Biochemist: The target is a phage gp6-like head-tail connector protein from Actinomycetes.

Target sequence: MVTGQDVADFLGQGDDEQLVALAGQSVTIITAMARSYTRGNGFDDFGANDEIAAVITAATARLVANPEQLRVTIGGVQTDGFQGWTLAELFVLNRYRARIR

Starting binder sequence: DKRKKREKFLQFLEKLMRIQLDFLASGSGPTPEEEENFKEELLEALSETDNVEILEEMLPVIDERLKGDSSPEFRIMREVFEQALEQKRRQ

A model of the two together, with the target as the first chain:
């Protein structure tokens, strides 16, 4: 399971307790979005596999690094504050979505 | 070996994610200098991978995203991916 500590470590700021806590709240939202996108594929009782975990870590890091984006994500629906997945994130997640096109 | 191949794939993905994070973290949109640095880092990362198939598989993802949104990130990525693939085909 990806944690706020994992995200803070990715940013090189693992000593920042406030960032760890913020990332911990944000990572829950991003994990739910990834799980929804893949329709549960790539997830088990212990969380996402290593590829999807890398996506969740990077996307959460990107979200917490941008304070304006973070404010919208916490206070509303996840579409407006979260500008969508990056190329690497989409490439991974699409592999778990099976048959759309 | 398949474990080695997967480890290299994850390392490549992480490198791309860090490059994209750095580019997107500016807060007010990229300057020309930031765009050029993004291009340079991307081209370096794509040149290091031997897996041309991965790059070719990523192109449709870029094109699909560009249909709905021509963000500087995806526009630049399309350009650099094309350049990297041309270089690899040249021997």
């Amino acid at each position: 399971m990806v944690t706020g500590q994992d995200v803070a470590d990715f940013l090189g700021q693992g000593d920042d307790e406030q960032l760890v806590a913020l990332a911990g709240q944000s990572v829950t939202i991003i994990t739910a979005m990834a799980r929804s996108y893949t329709r549960g594929n790539g997830f088990d009782d212990f969380g996402a596999n290593d590829e999807i975990a890398a996506v969740i870590t990077a996307a959460t890091a990107r979200l917490v690094a941008n304070p304006e984006q973070l404010r919208v994500t916490i206070g509303g629906v996840q579409t407006d504050g979260f500008q969508g997945w990056t190329l690497a994130e989409l490439f991974v997640l699409n592999r778990y979505r099976a048959r759309i096109r | 070996d398949k474990r080695k191949k997967r480890e290299k794939f994850l390392q490549f993905l992480e490198k791309l994610m860090r490059i994209q994070l750095d580019f997107l973290a500016s807060g007010s949109g990229p300057t020309p200098e930031e765009e050029e640095n993004f291009k340079e880092e991307l081209l370096e990362a794509l040149s290091e991978t031997d897996n041309v198939e991965i790059l070719e598989e990523m192109l449709p993802v870029i094109d699909e995203r560009l249909k709905g949104d021509s963000s500087p990130e995806f526009r630049i990525m399309r350009e650099v991916f094309e350049q990297a693939l041309e270089q690899k085909r040249r021997q």

Structural biologist: All structures and outcomes here are computed, with each verdict resting on a predicted interface's score rather than an assay.

Biochemist: How does R6Y/E14R/L24M/M58F compare with the start, our template?

Structural biologist: It scores about level, so the template stays. Phe58, in binder helix 3, keeps methionine's contacts with target Leu87 and Phe91 and adds Ala88. Meanwhile, tyrosine at binder position 6 gives up arginine's salt bridges to target Asp50 and Glu51. Gains and losses may cancel.

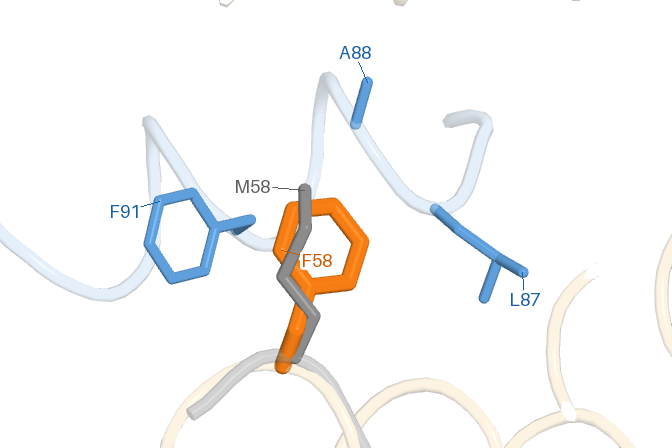
M58F is shown with the old side chain gray, the new one orange, and target Leu87, Ala88 and Phe91 blue. The close-ups each come from a single predicted structure, whose polar contacts are dashed; some don't hold up in repeat predictions, and the text doesn't count them.

Biochemist: What about R6K/L10R/M17V/Q20L, all in helix 1?

Structural biologist: Predicted affinity falls sharply, and the mutant cannot be placed reliably. The template's Met17 lies against target Ala54, Val55, Ala58, Ala88 and Glu89, and its Gln20 hydrogen-bonds to target Thr86. Valine may be too short for that patch, and leucine's side chain cannot hydrogen-bond.

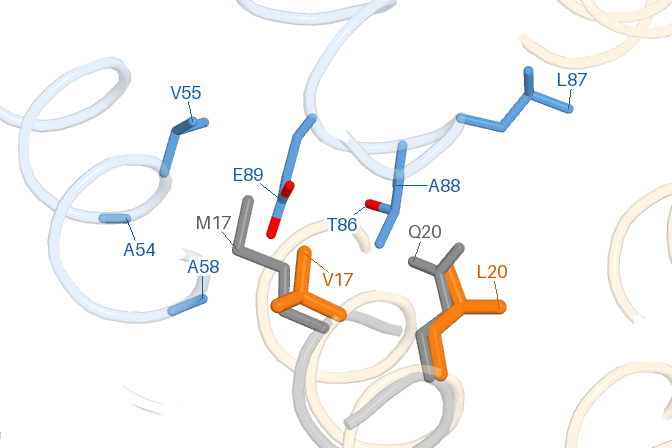
M17V/Q20L is shown with target Ala54, Val55, Ala58 and Thr86.

Biochemist: And Q20E/R65A?

Structural biologist: That scores far above the template and replaces it. Binder Glu20 keeps the bond to target Thr86 and adds hydrogen bonds to the backbone of Leu87 and Ala88. These begin a target helix, where exposed amide groups should suit a carboxylate. Binder Ala65 loses arginine's bonds to the backbone of target Gln83 and Trp85. Either swap could contribute to the gain.

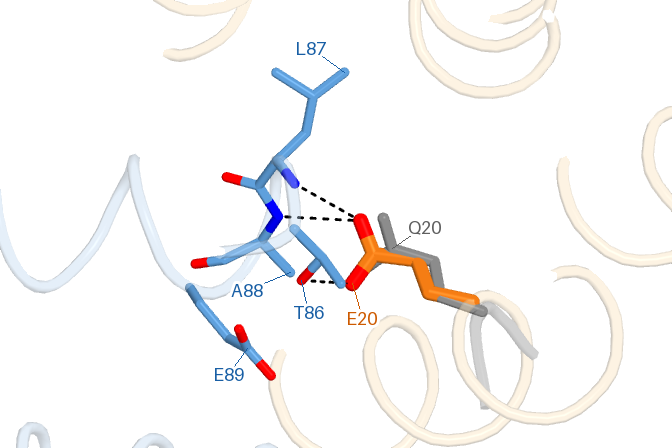
Q20E appears beside target Thr86, Leu87, Ala88 and Glu89.

Biochemist: What does L10F/L24E/E57D/M77L do?

Structural biologist: It is computed to be strongly unfavorable, with no dependable binding pose. Phenylalanine may crowd target Asp50 and Glu51, where binder Leu10 rests. Shortening binder Glu57 could also break its salt bridge to target Arg95.

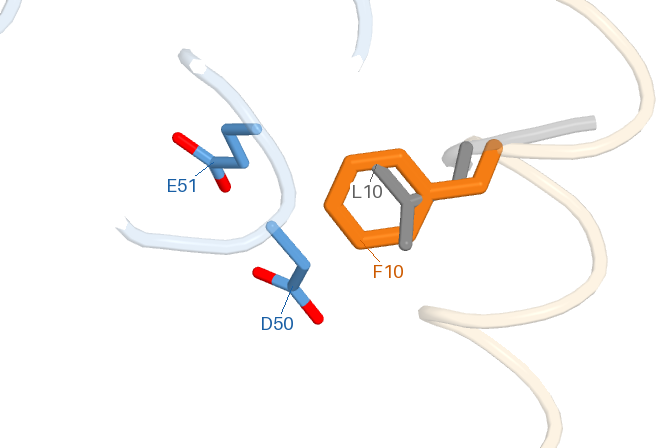
L10F is overlaid on the template's pose near target Asp50 and Glu51.

Biochemist: How about A25T/V61T?

Structural biologist: Predicted affinity hardly moves, and neither swap is kept. Binder Thr25 reaches target Arg62, where alanine has no steady contact. Binder Thr61, similar in shape to valine, still meets target Leu90 and Phe91.

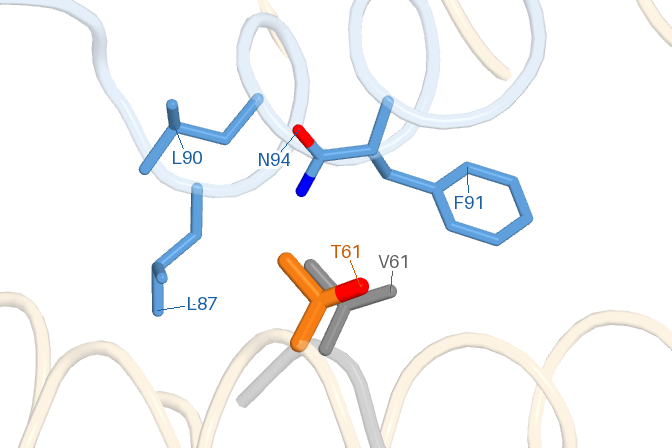
V61T is drawn with target Leu87, Leu90, Phe91 and Asn94.

Biochemist: And E14A/A65M?

Structural biologist: The mutant is predicted to bind much worse. Binder Met65 lies against target Thr86, Leu87 and Leu90, a surface alanine only grazes, while binder Ala14 loses a faint contact with target Ala54. Elsewhere, binder Glu57 loses its salt bridge and binder Leu13 leaves target Phe91. The added bulk may disturb neighboring contacts.

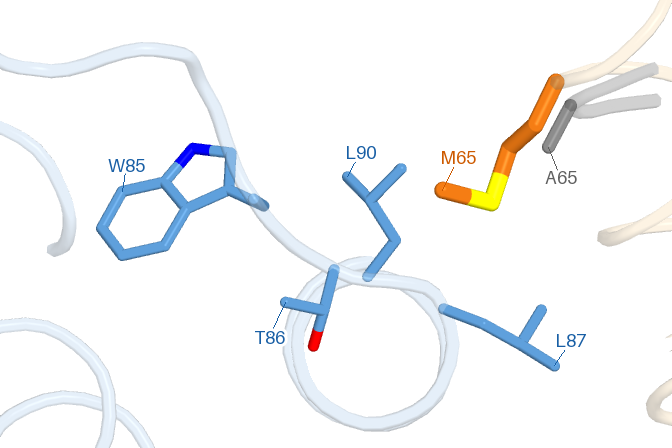
A65M is shown with target Trp85, Thr86, Leu87 and Leu90.

Biochemist: What happens with L13M/I54Y/I62K/F74I?

Structural biologist: It scores far below the template, and its placement is uncertain. The template's Leu13 and Ile54 touch target Phe91, while its Ile62 and Phe74 touch target Leu87. Reshaping this hydrophobic cluster while adding lysine's charge plausibly spoils the fit.

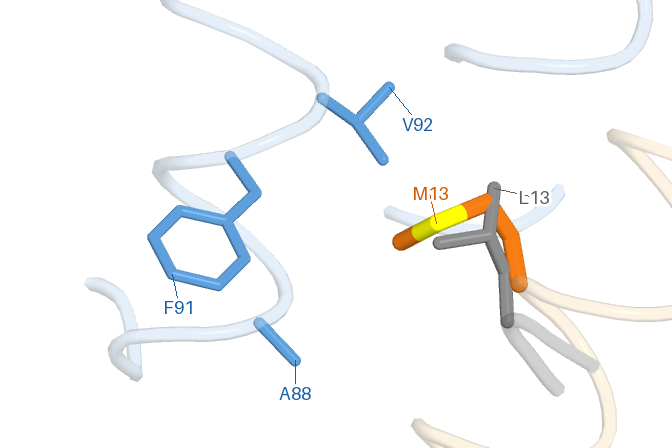
L13M appears with target Ala88, Phe91 and Val92.

Biochemist: How does E20Q/E57W/F74V/M77F fare?

Structural biologist: By the score it is far inferior, with no trustworthy pose. It removes the binder's negative charges facing the target's helix start and Arg95. It also alters binder Phe74 and Met77, the helix 4 residues covering target Leu87. Any of these could be responsible.

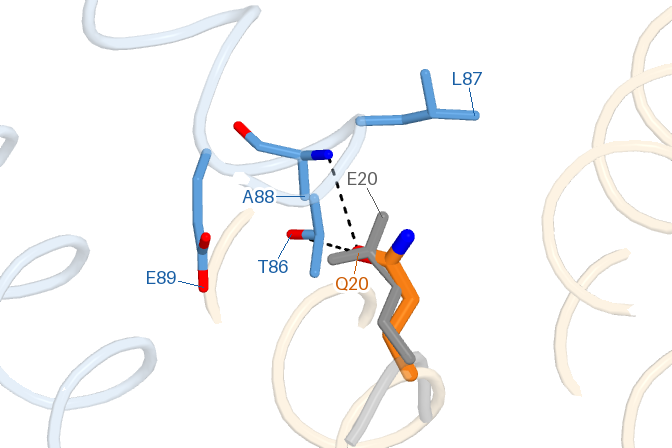
E20Q is drawn beside target Thr86, Leu87, Ala88 and Glu89.

Biochemist: And R6E/R18P/E20D/E73S?

Structural biologist: Predicted affinity falls steeply, and no reliable arrangement emerges. Proline would remove binder Arg18's hydrogen bond to the backbone of target Phe10 and could kink helix 1. Binder Glu6 may repel target Asp50 and Glu51, and binder Asp20 may fall short of the backbone that glutamate reaches.

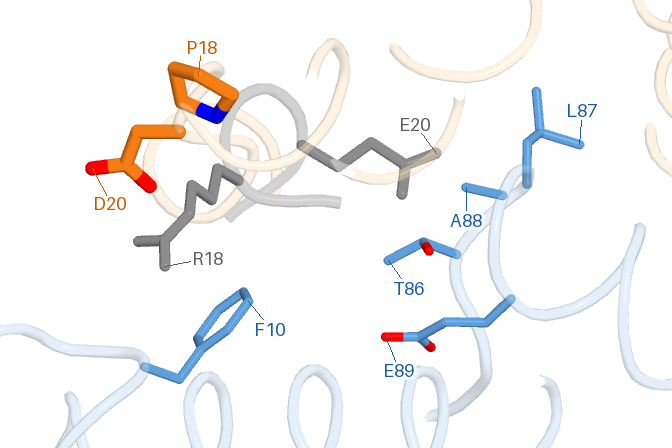
E20D/R18P is overlaid on the template's pose with target Phe10, Thr86, Leu87 and Ala88.

Biochemist: What about F9M/F12L/E14K/L21F?

Structural biologist: This mutant is predicted to bind better and becomes the template. Binder Leu21 touches target Ala61 and Arg62; phenylalanine also reaches Phe10, Leu11 and Ala65, so its ring may fill that largely hydrophobic patch more fully. Binder Lys14 settles against target Ala54, while binder Met9 gives up target Glu51 and Phe91. The pose shifts, and binder Glu20 loses its bond to target Thr86. No swap can take sole credit.

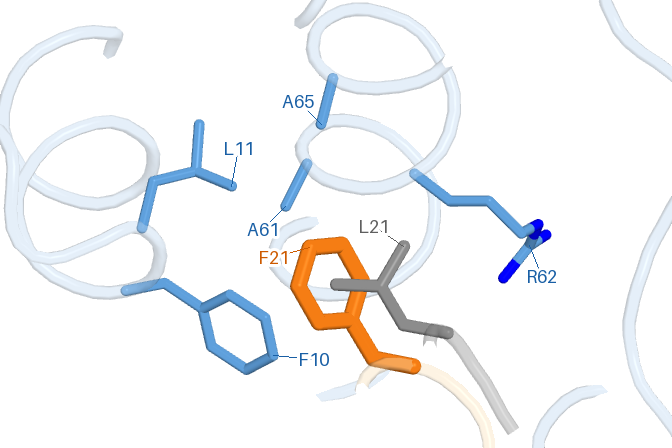
L21F is shown among target Phe10, Leu11, Ala61, Arg62 and Ala65.

Biochemist: What comes of E20A/L55K/E57M/F74Q?

Structural biologist: It is computed to be highly unfavorable, leaving the pose unresolved. Binder Glu20 and Glu57 have little or no target contact in this template. The cost may instead come from making binder Phe74 polar beside target Leu87, or putting a charge at binder position 55.

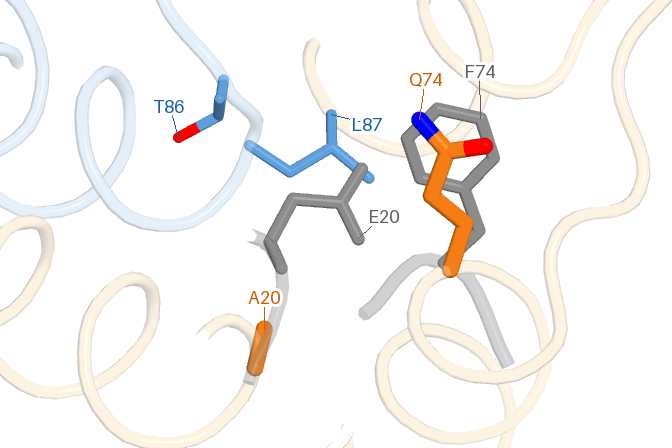
F74Q/E20A is overlaid on the template's pose near target Thr86 and Leu87.

Biochemist: And E73A/V80A, in helix 4?

Structural biologist: The pair scores far below the template. Binder Glu73 hydrogen-bonds to target Thr86 and the backbone of Ala88, apparently taking over binder Glu20's role, and alanine loses those bonds. Binder position 80 has no steady target contact either way, though it could affect the fold.

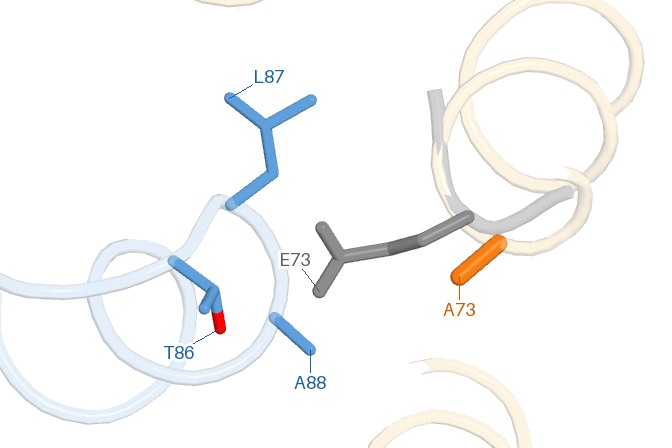
E73A appears beside target Thr86, Leu87 and Ala88.

Biochemist: How does M17L/F21Y/M58W/F74Y compare?

Structural biologist: It is about equal by the score, so the template stands. In a shifted pose, binder Leu17 loses target Ala58, binder Tyr21 loses target Ala65, and binder Trp58 keeps only target Phe91. Binder Tyr74 still covers target Leu87, and binder Glu20 regains hydrogen bonds, perhaps compensating.

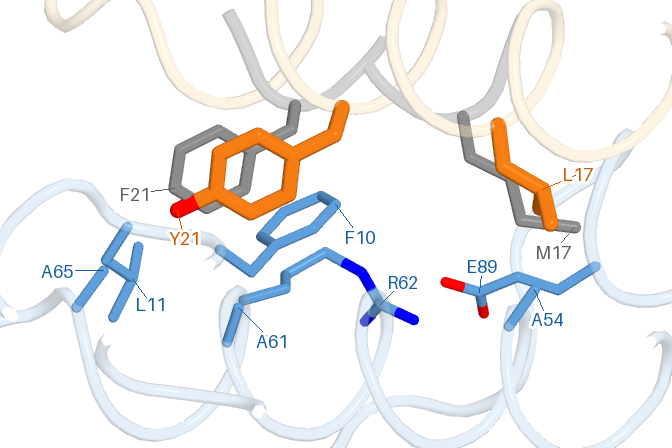
F21Y/M17L is drawn with target Phe10, Leu11, Ala54, Arg62 and Glu89.

Biochemist: What about V61F/E73W?

Structural biologist: Predicted affinity falls. Binder Phe61 spreads across target Leu87, Leu90, Phe91 and Asn94, well beyond valine's reach, but binder Trp73 loses glutamate's hydrogen bonds. The binder shifts and its Glu20 bonds to the helix start again, which apparently does not make up the difference.

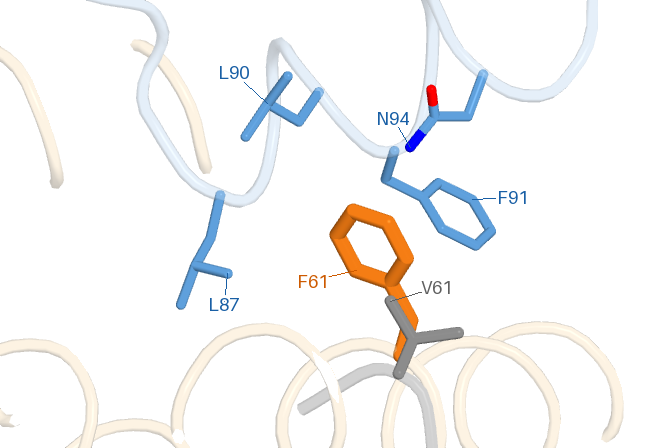
V61F is shown with target Leu87, Leu90, Phe91 and Asn94, with the old binder overlaid on the new pose.

Biochemist: And K8A/P60E/V61T/I62A?

Structural biologist: Predicted affinity rises, making this the template. Binder Thr61 rests on target Leu90 and Phe91, and the smaller binder Ala62 still meets target Leu87. The pose shifts, and binder Glu20 bonds to target Thr86 and the backbone of Leu87 and Ala88. Binder positions 8 and 60 make no steady target contact, though removing proline may steady helix 3. The contacts do not single out a cause.

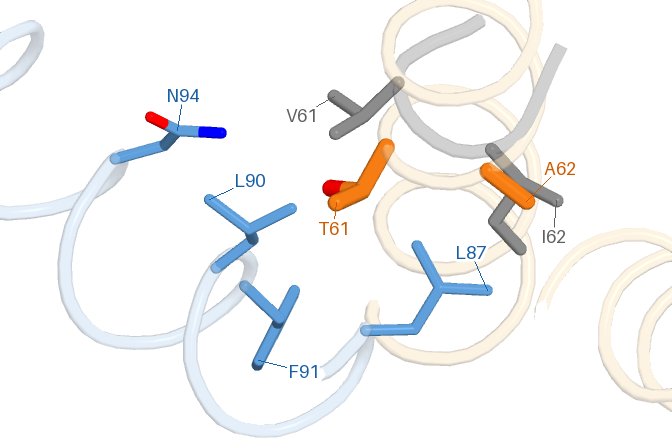
V61T/I62A is shown with target Leu87, Leu90, Phe91 and Asn94, with the old binder overlaid on the new pose.

Biochemist: What does Q11E/I54V do?

Structural biologist: The score is essentially unchanged, and the swaps are dropped. Both seem peripheral: binder position 11 has no lasting target contact, and position 54 only brushes target Phe91 with either side chain.

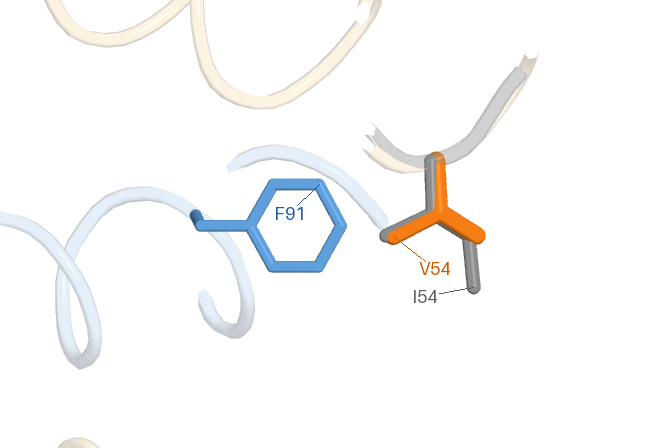
I54V appears beside target Phe91.

Biochemist: How about E20Q/L24I?

Structural biologist: It is predicted to bind much worse. Binder Gln20 keeps hydrogen bonds to target Thr86 and Ala88, but both it and binder Glu73 lose their bonds to the backbone of target Leu87. That suggests a preference for a carboxylate, although binder Ile24, now more firmly against target Arg62, may share the blame.

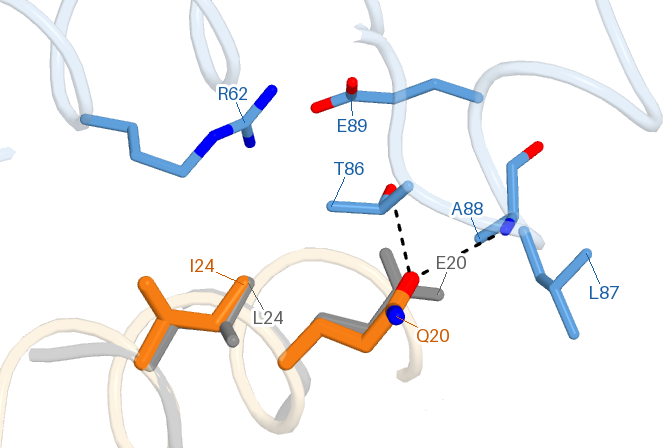
E20Q/L24I is drawn with target Arg62, Thr86, Leu87 and Ala88.

Biochemist: Which design is best overall?

Structural biologist: The template carrying Q20E/R65A, F9M/F12L/E14K/L21F and K8A/P60E/V61T/I62A. It scores far above the start, and its interface is predicted with confidence.

Final binder sequence: DKRKKREAMLQLLKKLMRIEFDFLASGSGPTPEEEENFKEELLEALSETDNVEILEEMLETADEALKGDSSPEFRIMREVFEQALEQKRRQ

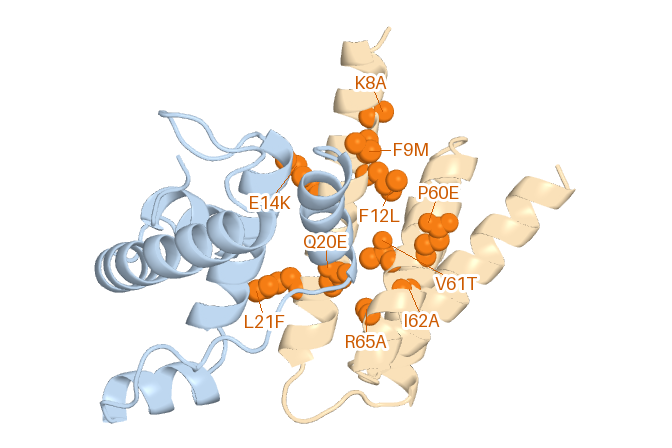
The final complex shows the target in pale blue and the binder in pale orange, with side chains that differ from the start as orange spheres.

Biochemist: So what does this target want from a binder?

Structural biologist: The predictions favor a carboxylate at the target's helix start, Thr86 to Ala88, supplied by binder Glu20, Glu73 or both. Every mutant that replaces either glutamate scores below its template, though always alongside other swaps.

They also favor hydrophobic side chains along binder helix 1: Leu13 against target Phe91 and Val92, Met17 on the patch around target Val55, and an aromatic ring at position 21 beside target Phe10 and Leu11. Binder Phe74, Met77 and Phe81 cover target Leu87, and binder Met58 meets target Phe91, with small residues sufficing at binder positions 61 and 62. Polar contacts frame this surface, with binder Arg18 bonding to the backbone of target Phe10 and binder Glu57 pairing with target Arg95.

The predictions argue against proline within helix 1, and against charged or polar replacements at binder positions 62 and 74, though those lessons also come from combined swaps. Nor do they reward bulk for its own sake: the mutants with binder Phe61 or Met65 touch more of the target at those positions, yet are predicted to bind worse.